# Engineering a nanobody against a peptidylprolyl isomerase

The target is a eukaryotic peptidylprolyl isomerase.

Target sequence: MGVTVQQITPGNGQTYPKKGQVVVVHYTGTLENGQKFDSSRDRGQPFKFRIGHQEVIKGWDEGVAKMSIGERAILTCSPDYGYGAIGYPGVIPPNAKLIFDVELIKLE

Starting nanobody, numbered sequentially along the chain: QLQLVESGGGLVQAGGSLRLSCTASGSVYDMGWFRQGPGKEREFVAYIIWSNGNTYYADSVKGRFTISRDNAKNTLYLQMNSLKSEDTAVYYCAAREGIVSTKRVWGKGTRVTVSS

Predicted structure:
Amino acid sequence: MGVTVQQITPGNGQTYPKKGQVVVVHYTGTLENGQKFDSSRDRGQPFKFRIGHQEVIKGWDEGVAKMSIGERAILTCSPDYGYGAIGYPGVIPPNAKLIFDVELIKLE
Amino acid sequence: QLQLVESGGGLVQAGGSLRLSCTASGSVYDMGWFRQGPGKEREFVAYIIWSNGNTYYADSVKGRFTISRDNAKNTLYLQMNSLKSEDTAVYYCAAREGIVSTKRVWGKGTRVTVSS
Repeated sequence: MGVTVQQITPGNGQTYPKKGQVVVVHYTGTLENGQKFDSSRDRGQPFKFRIGHQEVIKGWDEGVAKMSIGERAILTCSPDYGYGAIGYPGVIPPNAKLIFDVELIKLE
Repeated sequence: QLQLVESGGGLVQAGGSLRLSCTASGSVYDMGWFRQGPGKEREFVAYIIWSNGNTYYADSVKGRFTISRDNAKNTLYLQMNSLKSEDTAVYYCAAREGIVSTKRVWGKGTRVTVSS
């Protein structure tokens, strides 16, 4: 299934990221077993990326594009929309499903 | 924007030691070192996961190089021991701002020359 987006908190329902825009988010990433592997909230600094330009894993390029400003959602990324069979040594095991609690703060 | 500033490069005799530093201007998920020797492609040297300190090394440097960090100074280090002429390269500090990033932010590099 690639990526699914399960809304927690609605956004404005009107302003969605367009390809090429800089997206500003907070996120917490966990494995299926609940183990946290990264969080911008722990670093105290929002994470920024240019959407639709493969600056992030595929699940994010597609999933965050479905969120409106202010929305908080759970993105569930299949392995091929994340780090696939290789994973991320020391952090993400091979063939891992990735779960992200993402809040879309603003576009710049 | 995240900026990375390397220092510590120089000329050193084979068998000698050198320590590289890299200071980051903001928060990072991981940081590491890559190098590019004359006429070669840029190659991975080592990286460290910032939150937990886990380290990973290329086979060619294991046992000779040690990567480390100082969280308070937001600074990455590479201690290079038992240097060989093959270690001659421009060494680049690199970082990712989050696990999901597929691109790295790069420093400008610092030159290491190992003479026989």

Every structure and binding change described here is a computational prediction, not an experimental observation.

## Variant 1: D30L and G98S

Judged against the starting design, the D30L and G98S variant has a firmer predicted hold on the target. Binder G98 only grazes its neighbours, whereas serine hydrogen-bonds to target Y27 and D38 and rests against target F47. At binder position 30, leucine trades a hydrogen bond to target Y88 for nonpolar contact with that residue.

Either swap could supply the gain. Both are carried forward in the reference, the best design so far, on which each new variant is built.

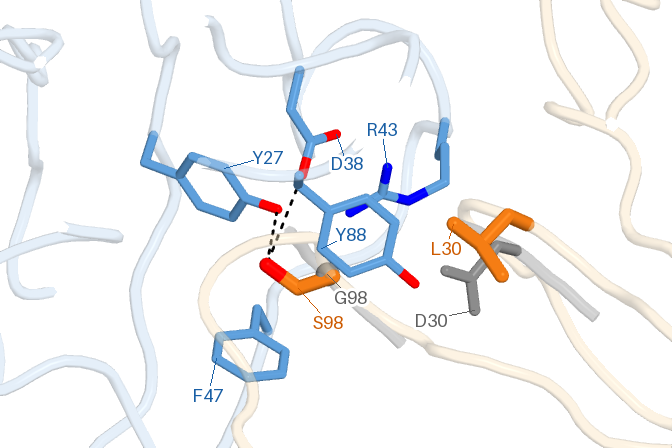
G98S and D30L beside target Y27, D38, R43, F47 and Y88, with old side chains gray, new ones orange and target residues blue. Each close-up shows one of several predicted models, with close polar atoms joined by dashes; a bond that most other predictions lack is treated as absent in the text.

## Variant 2: S101L and R104Y

Were the binder to take on S101L and R104Y, the predicted result would be improved binding. Leucine at 101 settles against target F47, which serine only brushes. Binder R104 has no lasting partner, but tyrosine hydrogen-bonds to target Y88, while binder R96 gives up its own bond there. Binder I99 also gains contact with target Y83.

Both new side chains plausibly suit their aromatic neighbours, though their contributions are not separated. This variant becomes the reference.

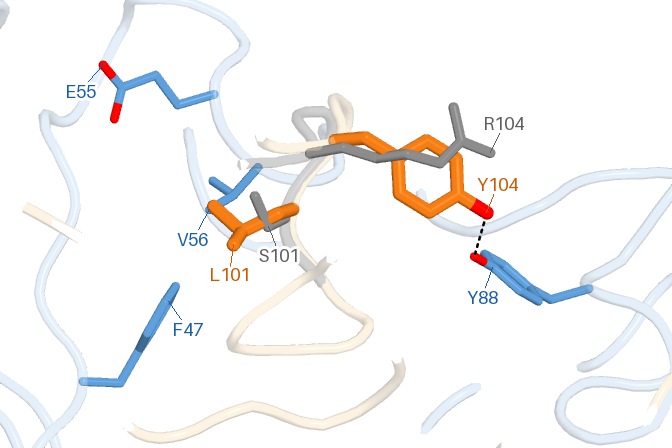
S101L and R104Y with target F47, E55, V56 and Y88.

## Variant 3: L30F and E97M

After L30F and E97M, predicted binding deteriorates. Phenylalanine at 30 lies against target Y88 as leucine does. The clearer change is at binder 97: glutamate contacts target F47 and uses its backbone to hydrogen-bond to target R43, while methionine keeps neither interaction. That may explain the loss, although the bulkier ring at 30 could contribute. Neither swap is kept.

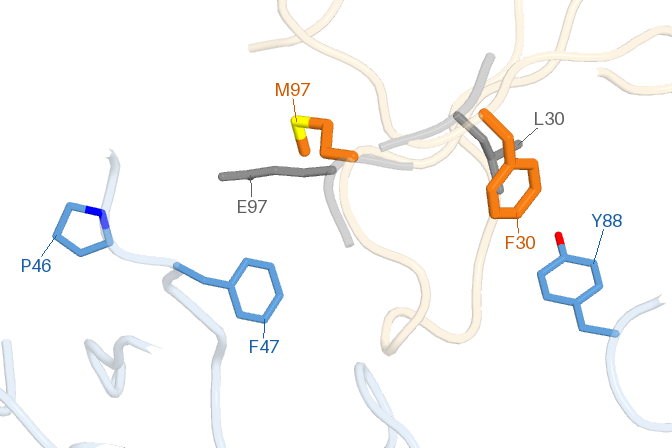
E97M and L30F with target P46, F47 and Y88.

## Variant 4: S98M and Y104K

With S98M and Y104K, the binder is predicted to hold the target far more loosely. Methionine at 98 reaches the rings of target Y27, F47 and W60, but forfeits serine's hydrogen bonds to target Y27 and D38. Lysine at 104 loses the bond to target Y88. Binder E97 also lets go of target R43, and binder V100 of target V56.

The added nonpolar contact apparently cannot repay these losses, and the reference stands.

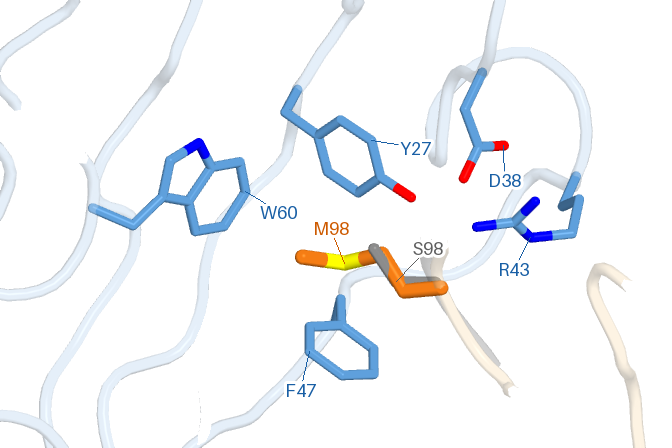
S98M among target Y27, D38, R43, F47 and W60.

## Variant 5: Y29D and I99L

As for Y29D and I99L, the binder ends up with worse predicted binding. Aspartate at 29 forms a salt bridge with target R43, but loses the bond to the target F37 backbone and brings a negative charge close to target D38. Leucine at 99 preserves the backbone hydrogen bonds yet no longer fits against target F37, D38 and Y83.

Charge repulsion and a poorer shape match are both plausible causes. The swaps are dropped.

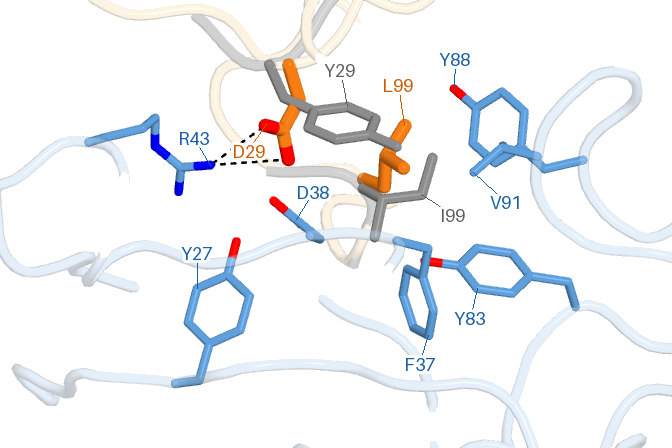
I99L and Y29D with target Y27, F37, D38, R43, Y83, Y88 and V91.

## Variant 6: Y56Q and I99F

For Y56Q and I99F, the computed verdict is strongly detrimental. Glutamine at 56 still meets target P89 but loses tyrosine's packing and hydrogen bond at target G90. Phenylalanine at 99 retains isoleucine's partners and adds target I92, yet nearby bonds disappear, from binder E97 to target R43 and from binder S98 to target D38.

The larger ring may displace the loop, although the loss at 56 could matter as much. The reference is unchanged.

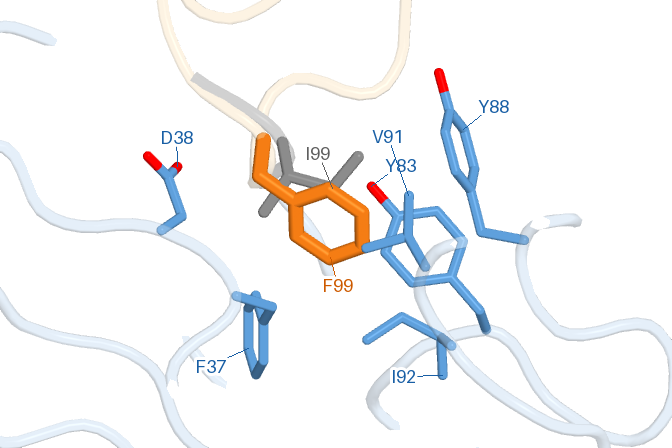
I99F among target F37, D38, Y83, Y88, V91 and I92.

## Variant 7: Y104I

Judged against the reference, the Y104I variant has a far looser predicted hold. Isoleucine cannot reproduce tyrosine's hydrogen bond to target Y88 and finds no stable contact of its own. Binder R96 regains its bond to target Y88 without rescuing the design.

This single swap isolates position 104 and suggests that tyrosine's reach and hydroxyl are valuable there. Binder Y104 stays.

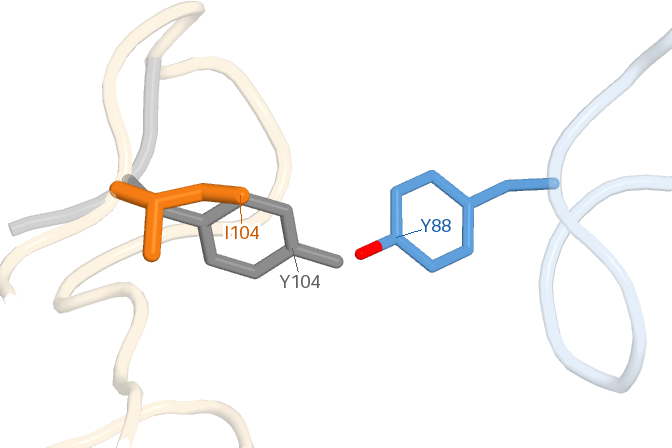
Y104I beside target Y88.

## Variant 8: I99V and T102I

Adopting I99V and T102I would bring a predicted loss of binding. The shorter valine at 99 keeps its backbone bonds but no longer nestles against target Y83, Y88 and V91. Isoleucine at 102 adds contact with target I57, but lacks the hydroxyl that threonine offers to the backbone of target Q54 and E55. Binder S98 also loses its bond to target D38.

Each swap removes something plausibly useful, and neither is retained.

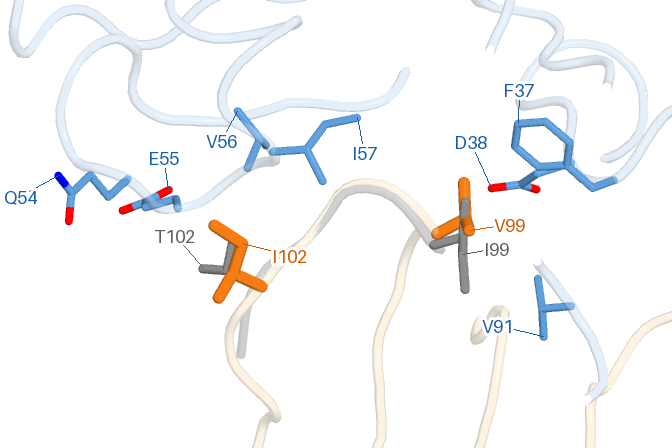
I99V and T102I with target F37, D38, Q54, E55, V56, I57 and V91.

## Variant 9: L30Y and S98V

Following L30Y and S98V, modelled binding deteriorates sharply. Valine at 98 still touches target F47 but has no hydroxyl for target Y27 and D38. Tyrosine at 30 maintains contact with target Y88, while binder Y104 loses its bond to that residue and binder E97 its bond to target R43.

Unsatisfied polar groups near binder 98 and crowding around target Y88 could both contribute. The reference stands.

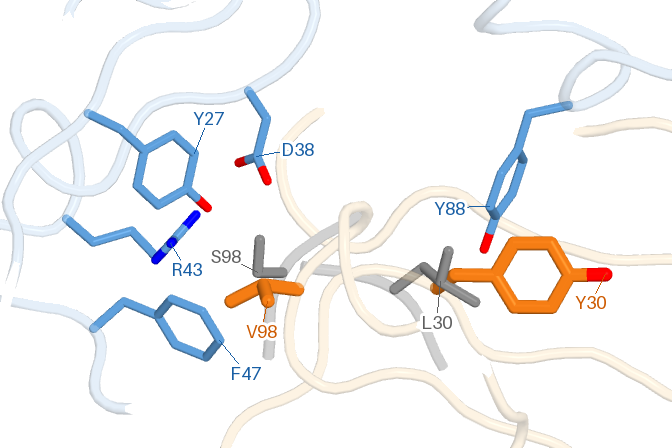
S98V and L30Y with target Y27, D38, R43, F47 and Y88.

## Variant 10: R96K

With R96K, the binder is predicted to grip the target more tightly. In the reference, arginine at 96 only skims target Y83 and Y88. Lysine forms a hydrogen bond to target Y88, and binder Y104 keeps its own.

The compact amine may fit beside that tyrosine more easily than arginine's broad guanidinium group, letting both binder residues engage at once. This variant becomes the reference.

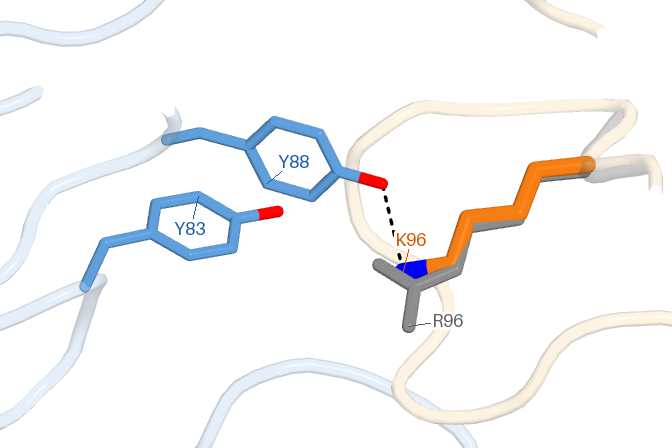
R96K beside target Y83 and Y88.

## Variant 11: Y47F and L101V

As for Y47F and L101V, the binder is expected to bind about as well as before. Removing the hydroxyl from binder Y47 removes its bond to the target P89 backbone, but the ring stays against target Y88 and gains target V91. Valine at 101 still meets target F47 and adds a bond from its backbone to target Y83.

Packing shifts elsewhere too, and gains and losses seem to balance. The reference is retained.

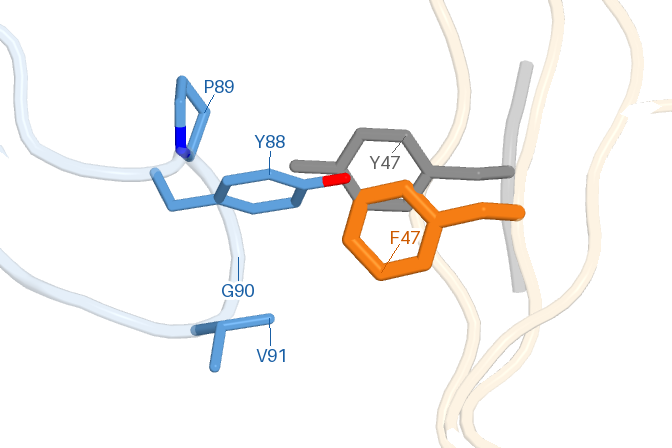
Binder Y47F with target Y88, P89, G90 and V91.

## Variant 12: I99N and Y104V

For I99N and Y104V, the predicted verdict is severely detrimental. The variant cannot be placed reliably on the target, so its contacts offer no explanation. Chemically, asparagine puts a polar amide where isoleucine lies among target F37, Y83, Y88 and V91, and valine cannot supply tyrosine's hydrogen bond to target Y88. Both swaps are discarded.

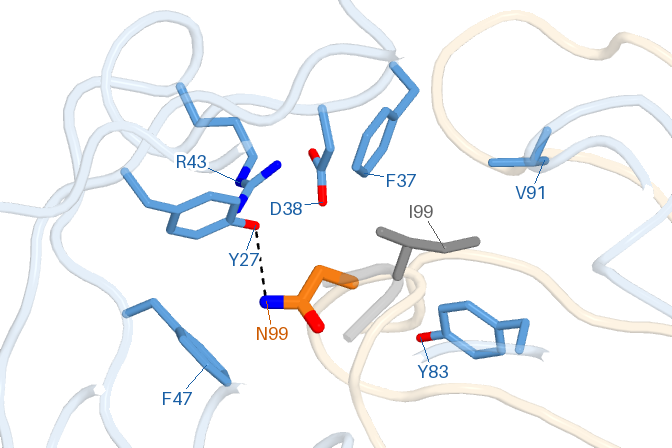
I99N with target Y27, F37, D38, R43, F47, Y83 and V91.

## Variant 13: S98T

Compared with the reference, the S98T variant has a looser predicted hold. Threonine preserves serine's hydrogen bonds to target Y27 and D38 and its contact with target F47, so the direct interactions do not explain the decline.

However, binder V100 loses contact with target F47, suggesting that the extra methyl group disturbs the neighbouring fit. Size appears to matter at 98 even with the hydroxyl present, and serine stays.

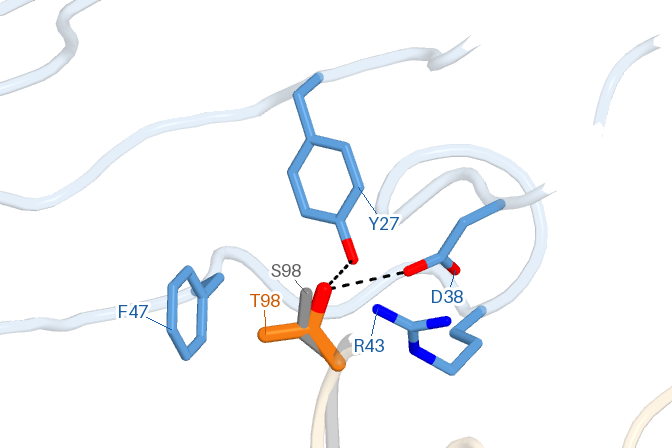
S98T among target Y27, D38, R43 and F47.

## Variant 14: K96M and S98Y

Were the binder to take on K96M and S98Y, the expected result would be weaker binding. Methionine at 96 lacks the amine that bonds to target Y88. Tyrosine at 98 leans on target Y27, R43 and F47 without reproducing serine's hydrogen bonds. Binder I99 loses its backbone bond to target D38, and binder V100 its contact with target V56.

The ring may push the loop out of position, compounding the loss at 96. Neither swap is kept.

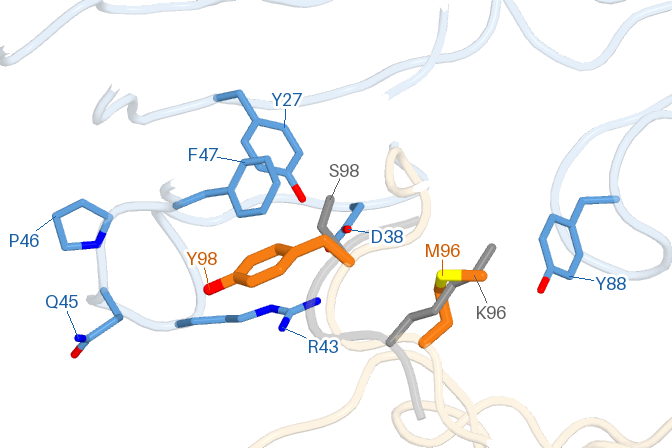
S98Y and K96M with target Y27, D38, R43, Q45, P46, F47 and Y88.

## Variant 15: Y29W and L30D

After Y29W and L30D, computed binding deteriorates. Tryptophan at 29 keeps the bond to the target F37 backbone, adds one to target D38 and reaches target Y88 and V91. Aspartate at 30 restores the starting hydrogen bond to target Y88 in place of leucine's packing.

These contacts do not account for the decline. The cost of stripping water from aspartate is one possibility, and tryptophan's bulk another. The reference stands.

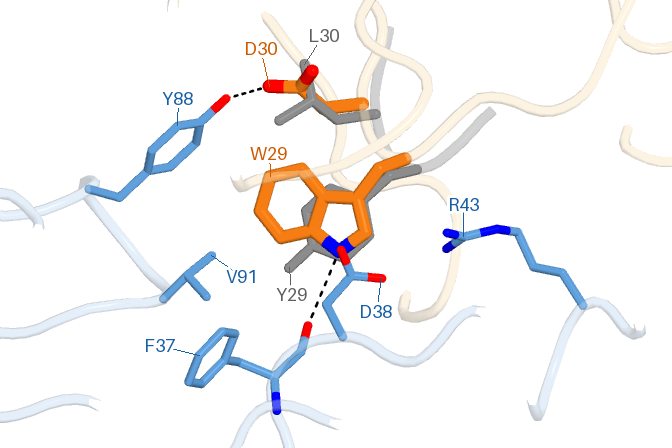
Y29W and L30D with target F37, D38, R43, Y88 and V91.

## Variant 16: Y29F and L101A

With Y29F and L101A, the binder is predicted to bind much like the reference. Phenylalanine at 29 gives up target F37, stays against target D38 and gains target V91. Alanine at 101 loses contact with target F47, but its backbone bonds to target Y83. Binder S98 trades its bond to target D38 for packing against target Y27.

A large side chain at 101 thus seems dispensable in this setting. With no net gain, the swaps are set aside.

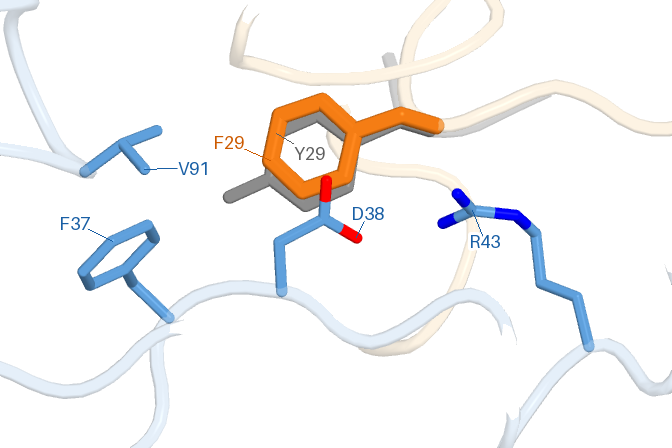
Y29F with target F37, D38, R43 and V91.

## Variant 17: Y29F

As for Y29F alone, predicted binding ends up about the same. The hydrogen bond to the target F37 backbone again disappears, and the ring rests on target D38 and V91. The hydroxyl of binder Y29 therefore appears to add little that the new packing cannot replace. Comparison with the previous variant also suggests that L101A is close to neutral. The reference keeps tyrosine.

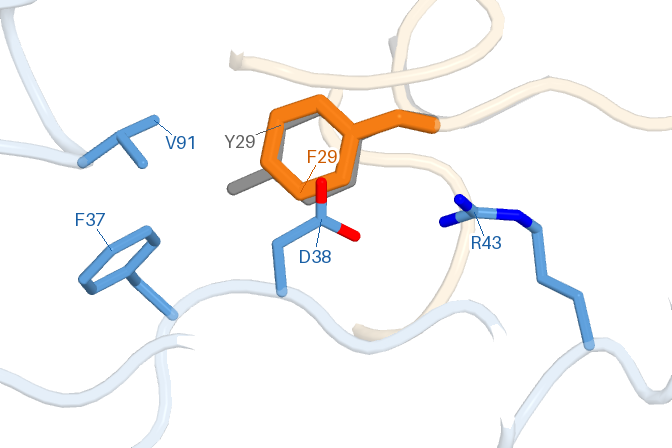
Y29F beside target F37, D38, R43 and V91.

## Variant 18: L30I and Y104K

For L30I and Y104K, the computed verdict is detrimental. Isoleucine at 30 preserves contact with target Y88, whereas lysine at 104 loses the hydrogen bond to it and finds no steady partner.

Given the result for Y104I, position 104 is the likelier cause, though altered branching at 30 cannot be excluded. Both swaps are dropped.

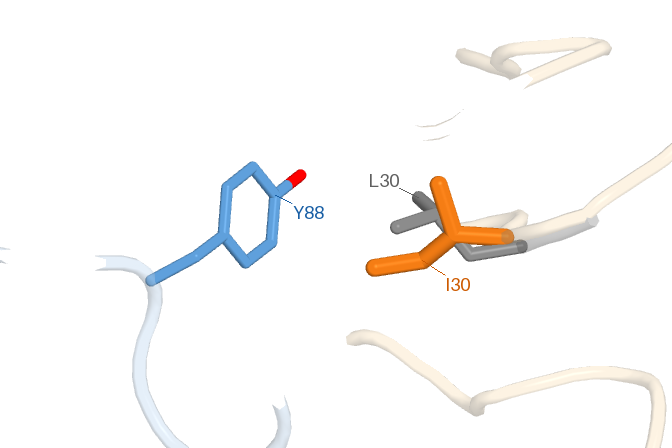
L30I beside target Y88.

## Variant 19: Y29L and L101T

Judged against the reference, the Y29L and L101T variant has a looser predicted hold. Leucine at 29 touches target D38 but loses target F37, without reaching target V91 as phenylalanine does. Threonine at 101 stays against target F47 and bonds through its backbone to target Y83.

Since valine and alanine appear tolerated at 101, the missing ring at 29 is a reasonable suspect, although threonine's polarity may also cost something. The reference is unchanged.

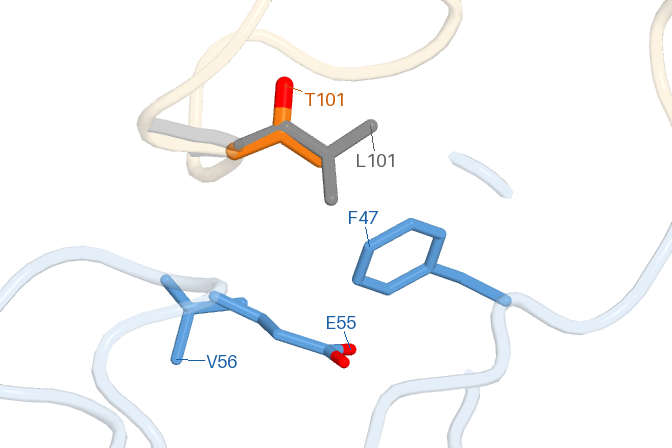
L101T with target F47, E55 and V56.

## The final design

The best design is variant 10, which carries D30L, R96K, G98S, S101L and R104Y. It is predicted to bind far better than the starting nanobody, and its interface is modelled with confidence.

Final sequence: QLQLVESGGGLVQAGGSLRLSCTASGSVYLMGWFRQGPGKEREFVAYIIWSNGNTYYADSVKGRFTISRDNAKNTLYLQMNSLKSEDTAVYYCAAKESIVLTKYVWGKGTRVTVSS

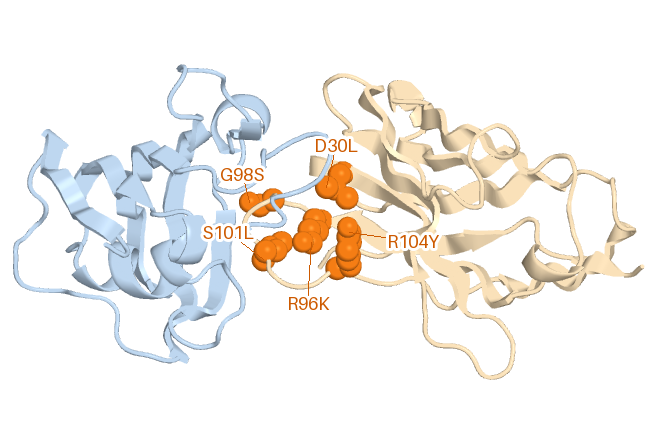
The final complex, with the target pale blue, the binder pale orange and side chains that differ from the start shown as orange spheres.

## What this target wants from a binder

The predictions favor an interface carried mainly by binder residues 96 to 104. At 98, they favor serine, small enough to fit while bonding to target Y27 and D38. At 99, they favor isoleucine against target F37, Y83, Y88 and V91, although every replacement comes paired with another swap. Binder V100, never varied, sits among target F47, V56, I57, W60 and F100, while the hydroxyl of binder T102 engages the target backbone at Q54 and E55.

Around target Y88, the favored arrangement is lysine at binder 96 and tyrosine at 104 for hydrogen bonds, each supported by a single swap, with leucine at 30 for packing. Binder 29 accepts tyrosine or phenylalanine. In the pairs tried, binder 47 also accepts phenylalanine, and 101 accepts smaller nonpolar residues.

The predictions argue against enlarging binder 98 or removing the tyrosine at 104. Less directly, they disfavor reshaping 99 or making it polar, and placing aspartate at 29 or 30. Extra contact alone is a poor guide, since larger side chains often gain neighbours while the loop loses hydrogen bonds.